# Side-chain swaps in a nanobody against a fungal oxidoreductase

The target was an oxidoreductase from the leotiomyceta fungi, possibly just one domain of the enzyme. The site consisted mainly of its N-terminal tail and a loop leading from a helix into a strand.

Target sequence: MSLPYQKVLLVGATSGIGAALADKLVENGTFVIAAGRRKENLDQFVAKHGNTKAAAAVVDILRLESIPEFAASIIKEHPDLDCVFLNAGV

The binder was a nanobody (VHH) of 115 residues.

Starting sequence: EVQLVESGGGLVQTGDSLRLSCAASGSTSGIEIAAWFRQAPGKQRELVARVNFLDTATYADFAKVRFTISRDTAKQTVYLQMSSLRPEDTAVYYCAVQDMFTDYWGQGTQVTVSS

Computed backbone of the complex, before any changes:
Amino acid sequence: MSLPYQKVLLVGATSGIGAALADKLVENGTFVIAAGRRKENLDQFVAKHGNTKAAAAVVDILRLESIPEFAASIIKEHPDLDCVFLNAGV
Amino acid sequence: EVQLVESGGGLVQTGDSLRLSCAASGSTSGIEIAAWFRQAPGKQRELVARVNFLDTATYADFAKVRFTISRDTAKQTVYLQMSSLRPEDTAVYYCAVQDMFTDYWGQGTQVTVSS
């Protein structure tokens, strides 16, 4: 018996290790909110998996003043969020 | 490492209420998900209710009206308020938590509802 994550936010989801992690989480049945700077790459991730299994969210973590508003919008849209992953390779 | 201890079970009558408690101890800095499961004799263990770190709860269909999950993070405690109990609610009730990809389970507390 397990208690799996159902929905996660993954910052840095469109390159390298983050993209592979995002794909693996979706394949294992976790809804993934892919977040990063490049909307086109995020949209390709959503198109690949479908909008019932993935979502996109644009954020620039170098713009620190925008992070509280981004977090608030994510929580409002996804109150069922279970976890946030920060991929340092973004 | 997290240890979970359930309490509040017992023998009650149809229509009664009970509140189950689950006290968490040990290294508990990041419990992301808490849940109650139950297992009746000869049945598979089933989810009753779960609550995430944002206090959003979801319930099994049989529990939606009669049961409420809640948590007190200051006390590291998870609760299940059960109302309008029925004989079919008779089971061992288990507390479970998810902390950084690791599931922790309590040993269970018996709830018996007599007609």

Residues are numbered sequentially along each chain, without an antibody numbering scheme. All structures and binding effects here came from computed predictions, and none was measured. Each variant was made from the incumbent, the best design up to that point, and compared with it.

## D103→Y

Per the model, D103→Y probably lowered affinity a great deal. In the binder's CDR3, D103 had rested against the target's S2 and L3 and hydrogen-bonded to the L3 backbone. The tyrosine variant could not be placed reliably. A small carboxylate readily accepts a bond from a backbone NH, and a bulky ring presumably could not take over that role.

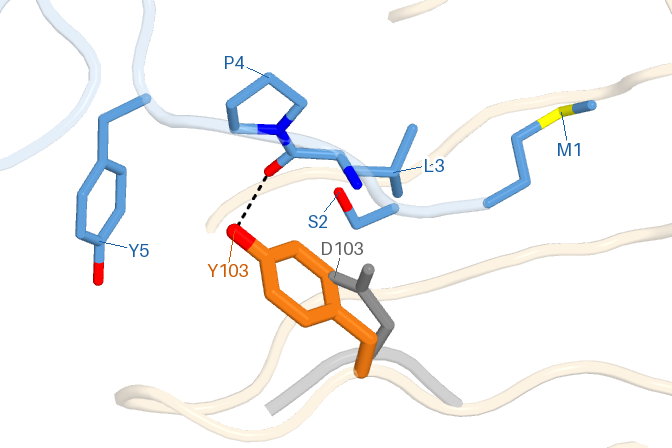
D103→Y near target residues M1 to Y5, with the old side chain gray, the new one orange and the target's residues blue. Each close-up shows one of several predicted models, with close polar atoms joined by dashes; a bond that most other predictions lack is treated as absent in the text.

## I33→R

I33→R against the incumbent was a tie in predicted binding. In CDR1, I33 had packed against the target's L3, Y5 and D82. Arginine still touched L3 and Y5, hydrogen-bonded to the L3 and P4 backbone, and formed a salt bridge with D82.

Elsewhere, binder A96 reached L3 and W105 bonded to the backbone of target M1, but binder E32 lost its hold on Y5 and A35 left L3. Gains and losses apparently cancelled, and I33 stayed.

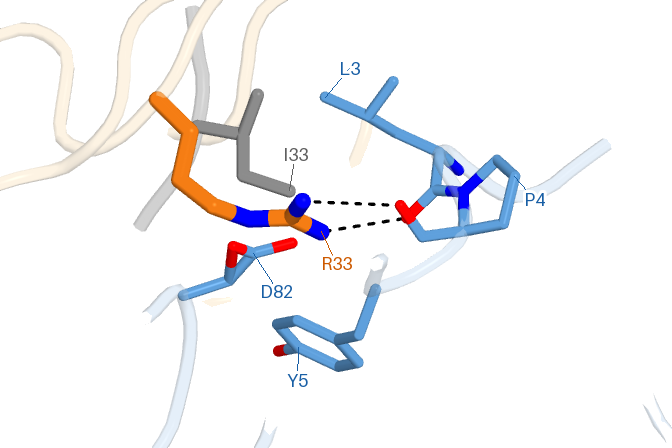
I33→R with target residues L3, P4, Y5 and D82.

## T56→S

The predicted consequence of T56→S was weakened binding. T56, in CDR2, had lain against the target's P79 and hydrogen-bonded to its backbone. Serine keeps the hydroxyl but lacks the methyl group, so the starting design may have relied on threonine's packing or restricted movement. The variant's position was too uncertain to confirm this.

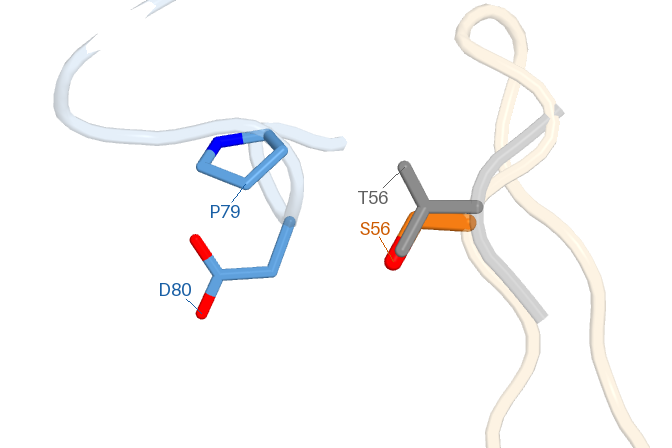
T56→S beside target residues P79 and D80.

## F101→I

F101→I was computed to be strongly unfavorable for binding. This CDR3 phenylalanine had packed against the target's aromatic Y5 and F85, while its backbone hydrogen-bonded to Y5. No dependable complex emerged with isoleucine. Although also hydrophobic, it is shorter and branched, and probably could not replace the broad face of a ring.

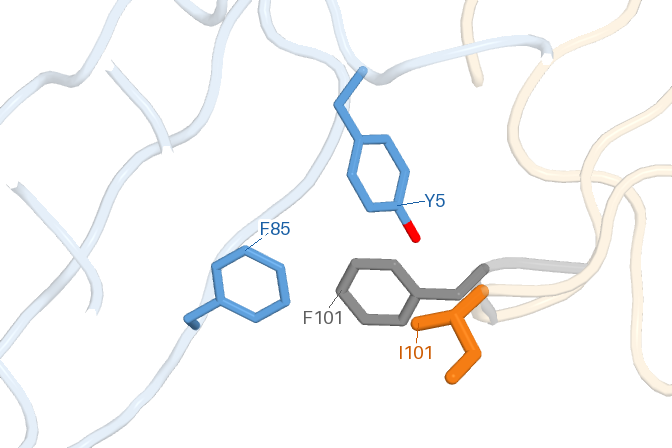
F101→I with target residues Y5 and F85.

## F53→V

The model suggested that F53→V sharply reduced affinity. F53, in CDR2, had covered the target's L81 and D82. With valine the binding arrangement was unresolved. A side chain that small likely could not span this part of the loop.

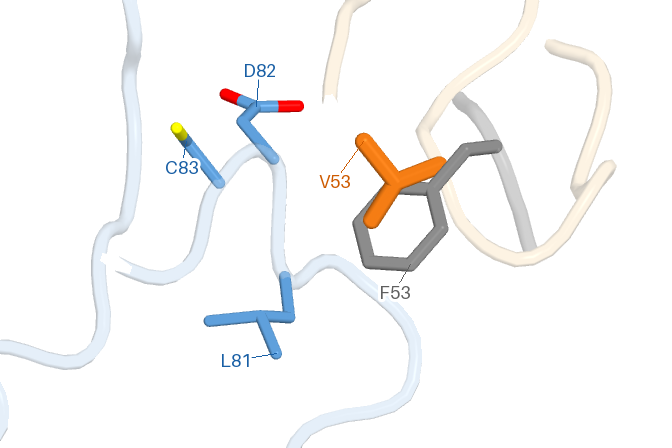
F53→V next to target residues L81, D82 and C83.

## R50→A

Between R50→A and the incumbent, predicted binding favored the incumbent by a wide margin. R50 of CDR2 had formed a salt bridge with the target's D82, and had both packed against and hydrogen-bonded to Q6. Alanine has neither the charge nor the reach for this, a plausible reason why the variant found no convincing fit.

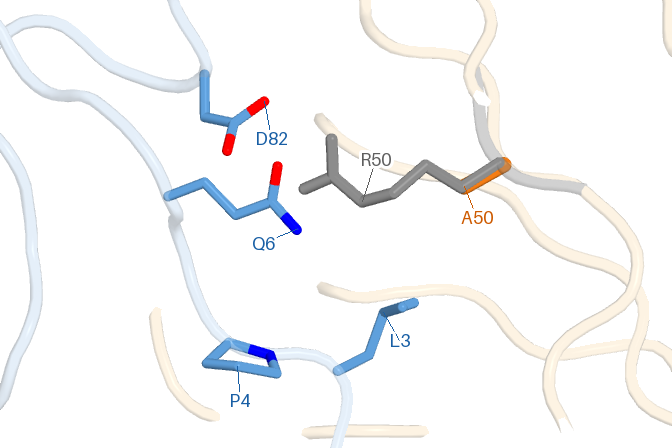
R50→A laid onto the earlier design's pose, with target residues L3, P4, Q6 and D82.

## R50→F

R50→F led to much weaker modelled binding, and its placement was also uncertain. Phenylalanine offers bulk, but it cannot donate a side-chain hydrogen bond to the target's Q6 or balance the charge of D82. Taken with alanine, this suggested that arginine's polar tip mattered beyond the space it filled.

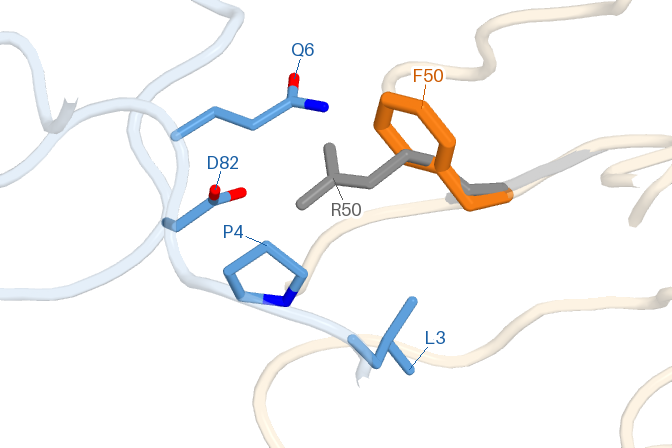
R50→F superimposed on the earlier design's pose, with target residues L3, P4, Q6 and D82.

## L54→A

For predicted binding to the target, L54→A was highly unfavorable. L54, in CDR2, had nestled against the target's I75 and P79, a nonpolar patch where the helix gives way to the loop. The alanine variant gave no trustworthy complex, perhaps because a lone methyl group left that patch uncovered.

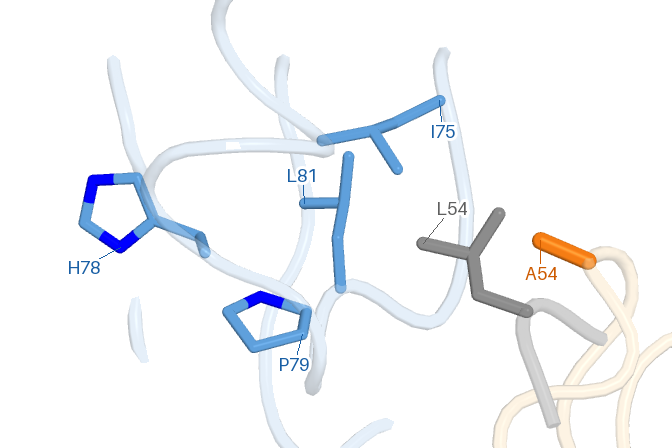
L54→A among target residues I75, H78, P79 and L81.

## D103→I

According to the model, D103→I probably cost much of the affinity. Isoleucine might seem a natural neighbor for the target's L3, but its side chain cannot make aspartate's hydrogen bond to that residue's backbone. As with tyrosine, no clear placement resulted. Both outcomes pointed to a need for a compact polar group.

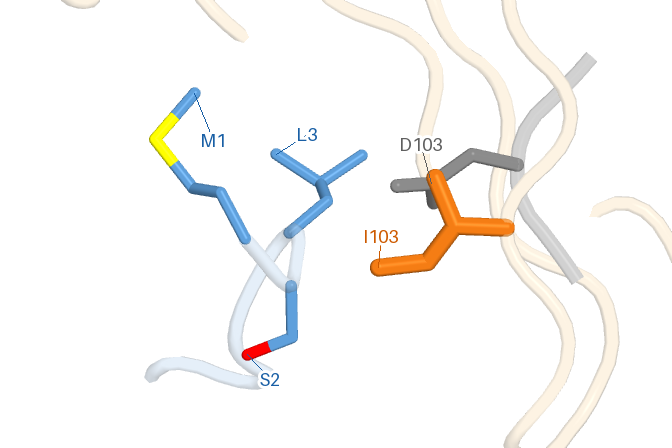
D103→I beside target residues M1, S2 and L3.

## Q98→F

Set against Q98→F, the incumbent had a large advantage in predicted binding. Q98, in CDR3, had packed against the target's L3 and Y5 and hydrogen-bonded to the L3 backbone. The phenylalanine variant could not be positioned with any certainty. Its rigid ring has no hydrogen-bond donor and may also have crowded the tail.

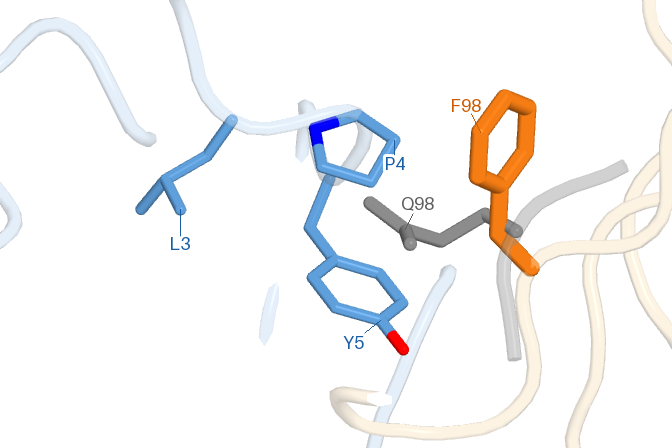
Q98→F with target residues L3, P4 and Y5.

## L54→Y

The expected result of L54→Y was greatly weakened binding. Leucine's fit against the target's I75 and P79 gave way to an ill-defined complex. Since both the smaller alanine and the larger, more polar tyrosine fared poorly, the patch seemed to suit a medium-sized aliphatic group.

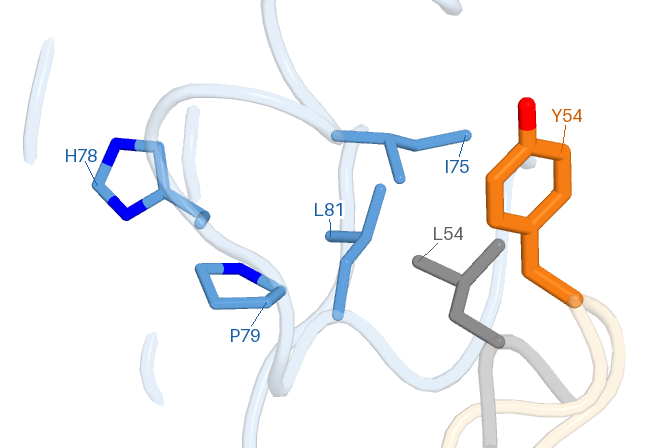
L54→Y near target residues I75, H78, P79 and L81.

## F53→W

F53→W had no appreciable effect on predicted binding. Tryptophan covered the target's L81 and D82 as phenylalanine had, and added hydrogen bonds to their backbone. Alongside the valine result, this suggested that a broad aromatic surface was the main requirement. The extra bonds brought no evident benefit, and F53 was kept.

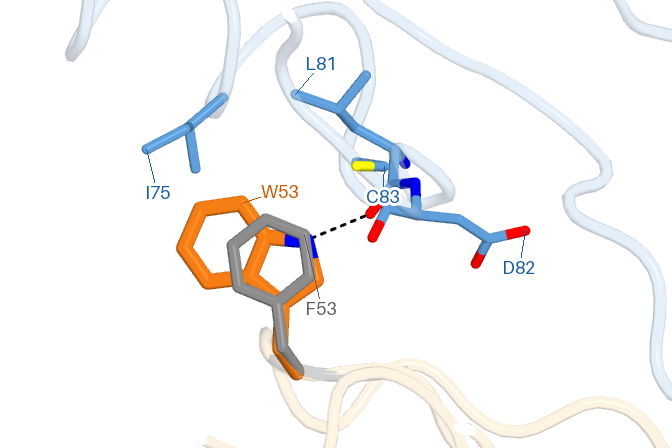
F53→W with target residues I75, L81, D82 and C83.

## T56→V

In the model, T56→V probably caused a large drop in affinity. Valine resembles threonine in shape but lacks the hydroxyl that bonded to the backbone of target P79, and the variant had no well-defined fit. Serine had kept the hydroxyl and suffered less. The starting design thus seemed to use both of threonine's groups, especially the hydroxyl.

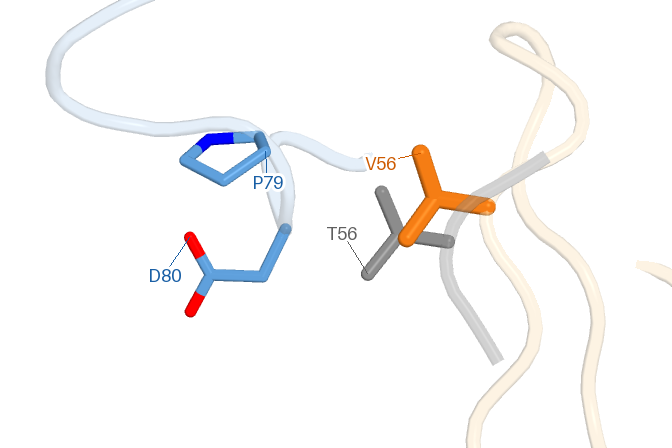
T56→V beside target residues P79 and D80.

## E32→T

E32→T against the incumbent gave the variant a large advantage in predicted binding. In CDR1, E32 had packed against and hydrogen-bonded to the target's Y5. Threonine bonded to the backbone of target D82 instead. In CDR3, M100 gained contact with the target's F85, and F101 reached the helix residue L25. Binder F37 lost contact with M1, and F101 lost its backbone bond to Y5.

A short, neutral side chain may have let the loops settle more closely, and removing a negative charge near D82 may also have helped. The T32 design became the incumbent.

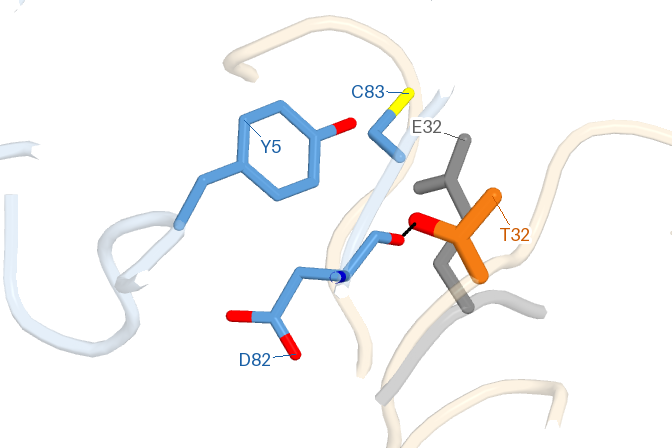
E32→T with target residues Y5, D82 and C83.

## T32→A

The computed consequence of T32→A was weaker binding. Alanine lost the hydrogen bond to the backbone of target D82 and only grazed that residue and Y5. The contacts of binder M100 with F85 and F101 with L25 also disappeared, although W105 gained packing against target M1.

Alanine is small and neutral too, so those properties alone did not seem to explain threonine's benefit. Its hydroxyl or branched shape probably contributed, and T32 remained.

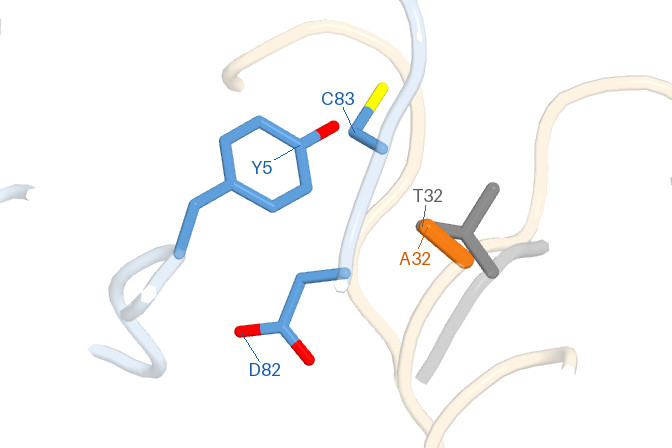
T32→A near target residues Y5, D82 and C83.

## Q98→K

Q98→K was favorable for predicted binding. Lysine made the same contacts as glutamine, packing against the target's L3 and Y5 and hydrogen-bonding to the L3 backbone. Unlike phenylalanine, both are flexible and end in a donor.

Binder T32 traded its bond to the D82 backbone for one to Y5 and packed against target C83. W105 gained contact with M1, while F101 left L25. These shifts did not clearly explain the gain, though a charged amine may be a better partner for a backbone carbonyl. The design with T32 and K98 became the incumbent.

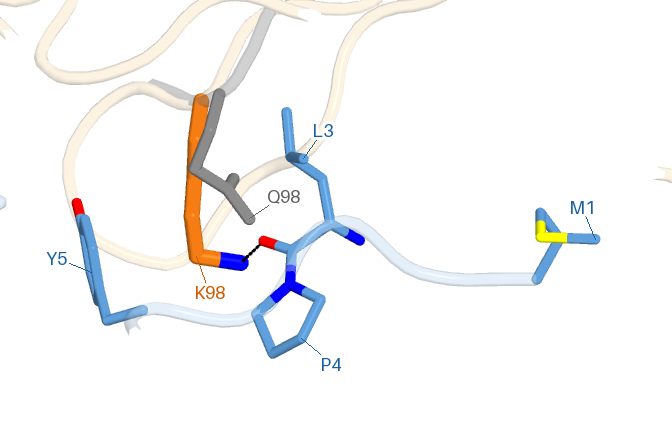
Q98→K with target residues M1, L3, P4 and Y5.

## T56→V alongside T32 and K98

Per the model, T56→V probably left this incumbent's affinity about the same. Threonine had packed against the target's P79 and D80 and bonded to the P79 backbone, whereas valine kept only the P79 packing.

The same swap had been very costly in the starting design. An interface improved elsewhere may have depended less on this hydrogen bond, so a swap's effect needed to be read in its sequence context. With no gain, T56 stayed.

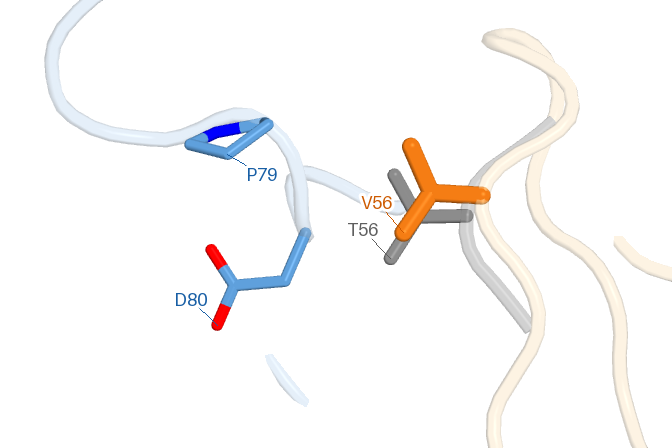
T56→V in the design carrying T32 and K98, beside target residues P79 and D80.

## The resulting design

The best design overall carried E32→T + Q98→K. Its interface was modelled with confidence, and its predicted binding was far better than that of the starting design.

Final sequence: EVQLVESGGGLVQTGDSLRLSCAASGSTSGITIAAWFRQAPGKQRELVARVNFLDTATYADFAKVRFTISRDTAKQTVYLQMSSLRPEDTAVYYCAVKDMFTDYWGQGTQVTVSS

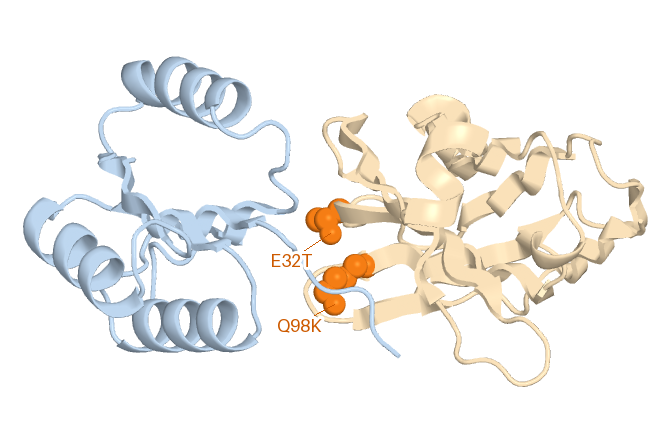
The whole final complex, with the target pale blue, the binder pale orange and the side chains that differ from the start as orange spheres.

## What this target wanted from a binder

Along the target's tail, the predictions favored slender or compact polar side chains that could bond to the L3 backbone: lysine at binder position 98 and aspartate at 103. Beside Y5 and C83, they favored threonine at 32 over glutamate or alanine. Near F85, they favored the ring of F101 over isoleucine.

Along the target's loop, they favored arginine at binder position 50 to pair with D82 and Q6, phenylalanine or tryptophan at 53 over L81 and D82, and leucine at 54 against I75 and P79. Threonine was the safest choice at 56, although valine was tolerated once T32 and K98 were present. Position 33 accepted isoleucine or arginine.

The predictions argued against large hydrophobic replacements at 50, 98 and 103, against shrinking 50, 53 or 54, and against tyrosine at 54. Additional hydrogen bonds alone, as at 33 and 53, were not enough to improve predicted binding.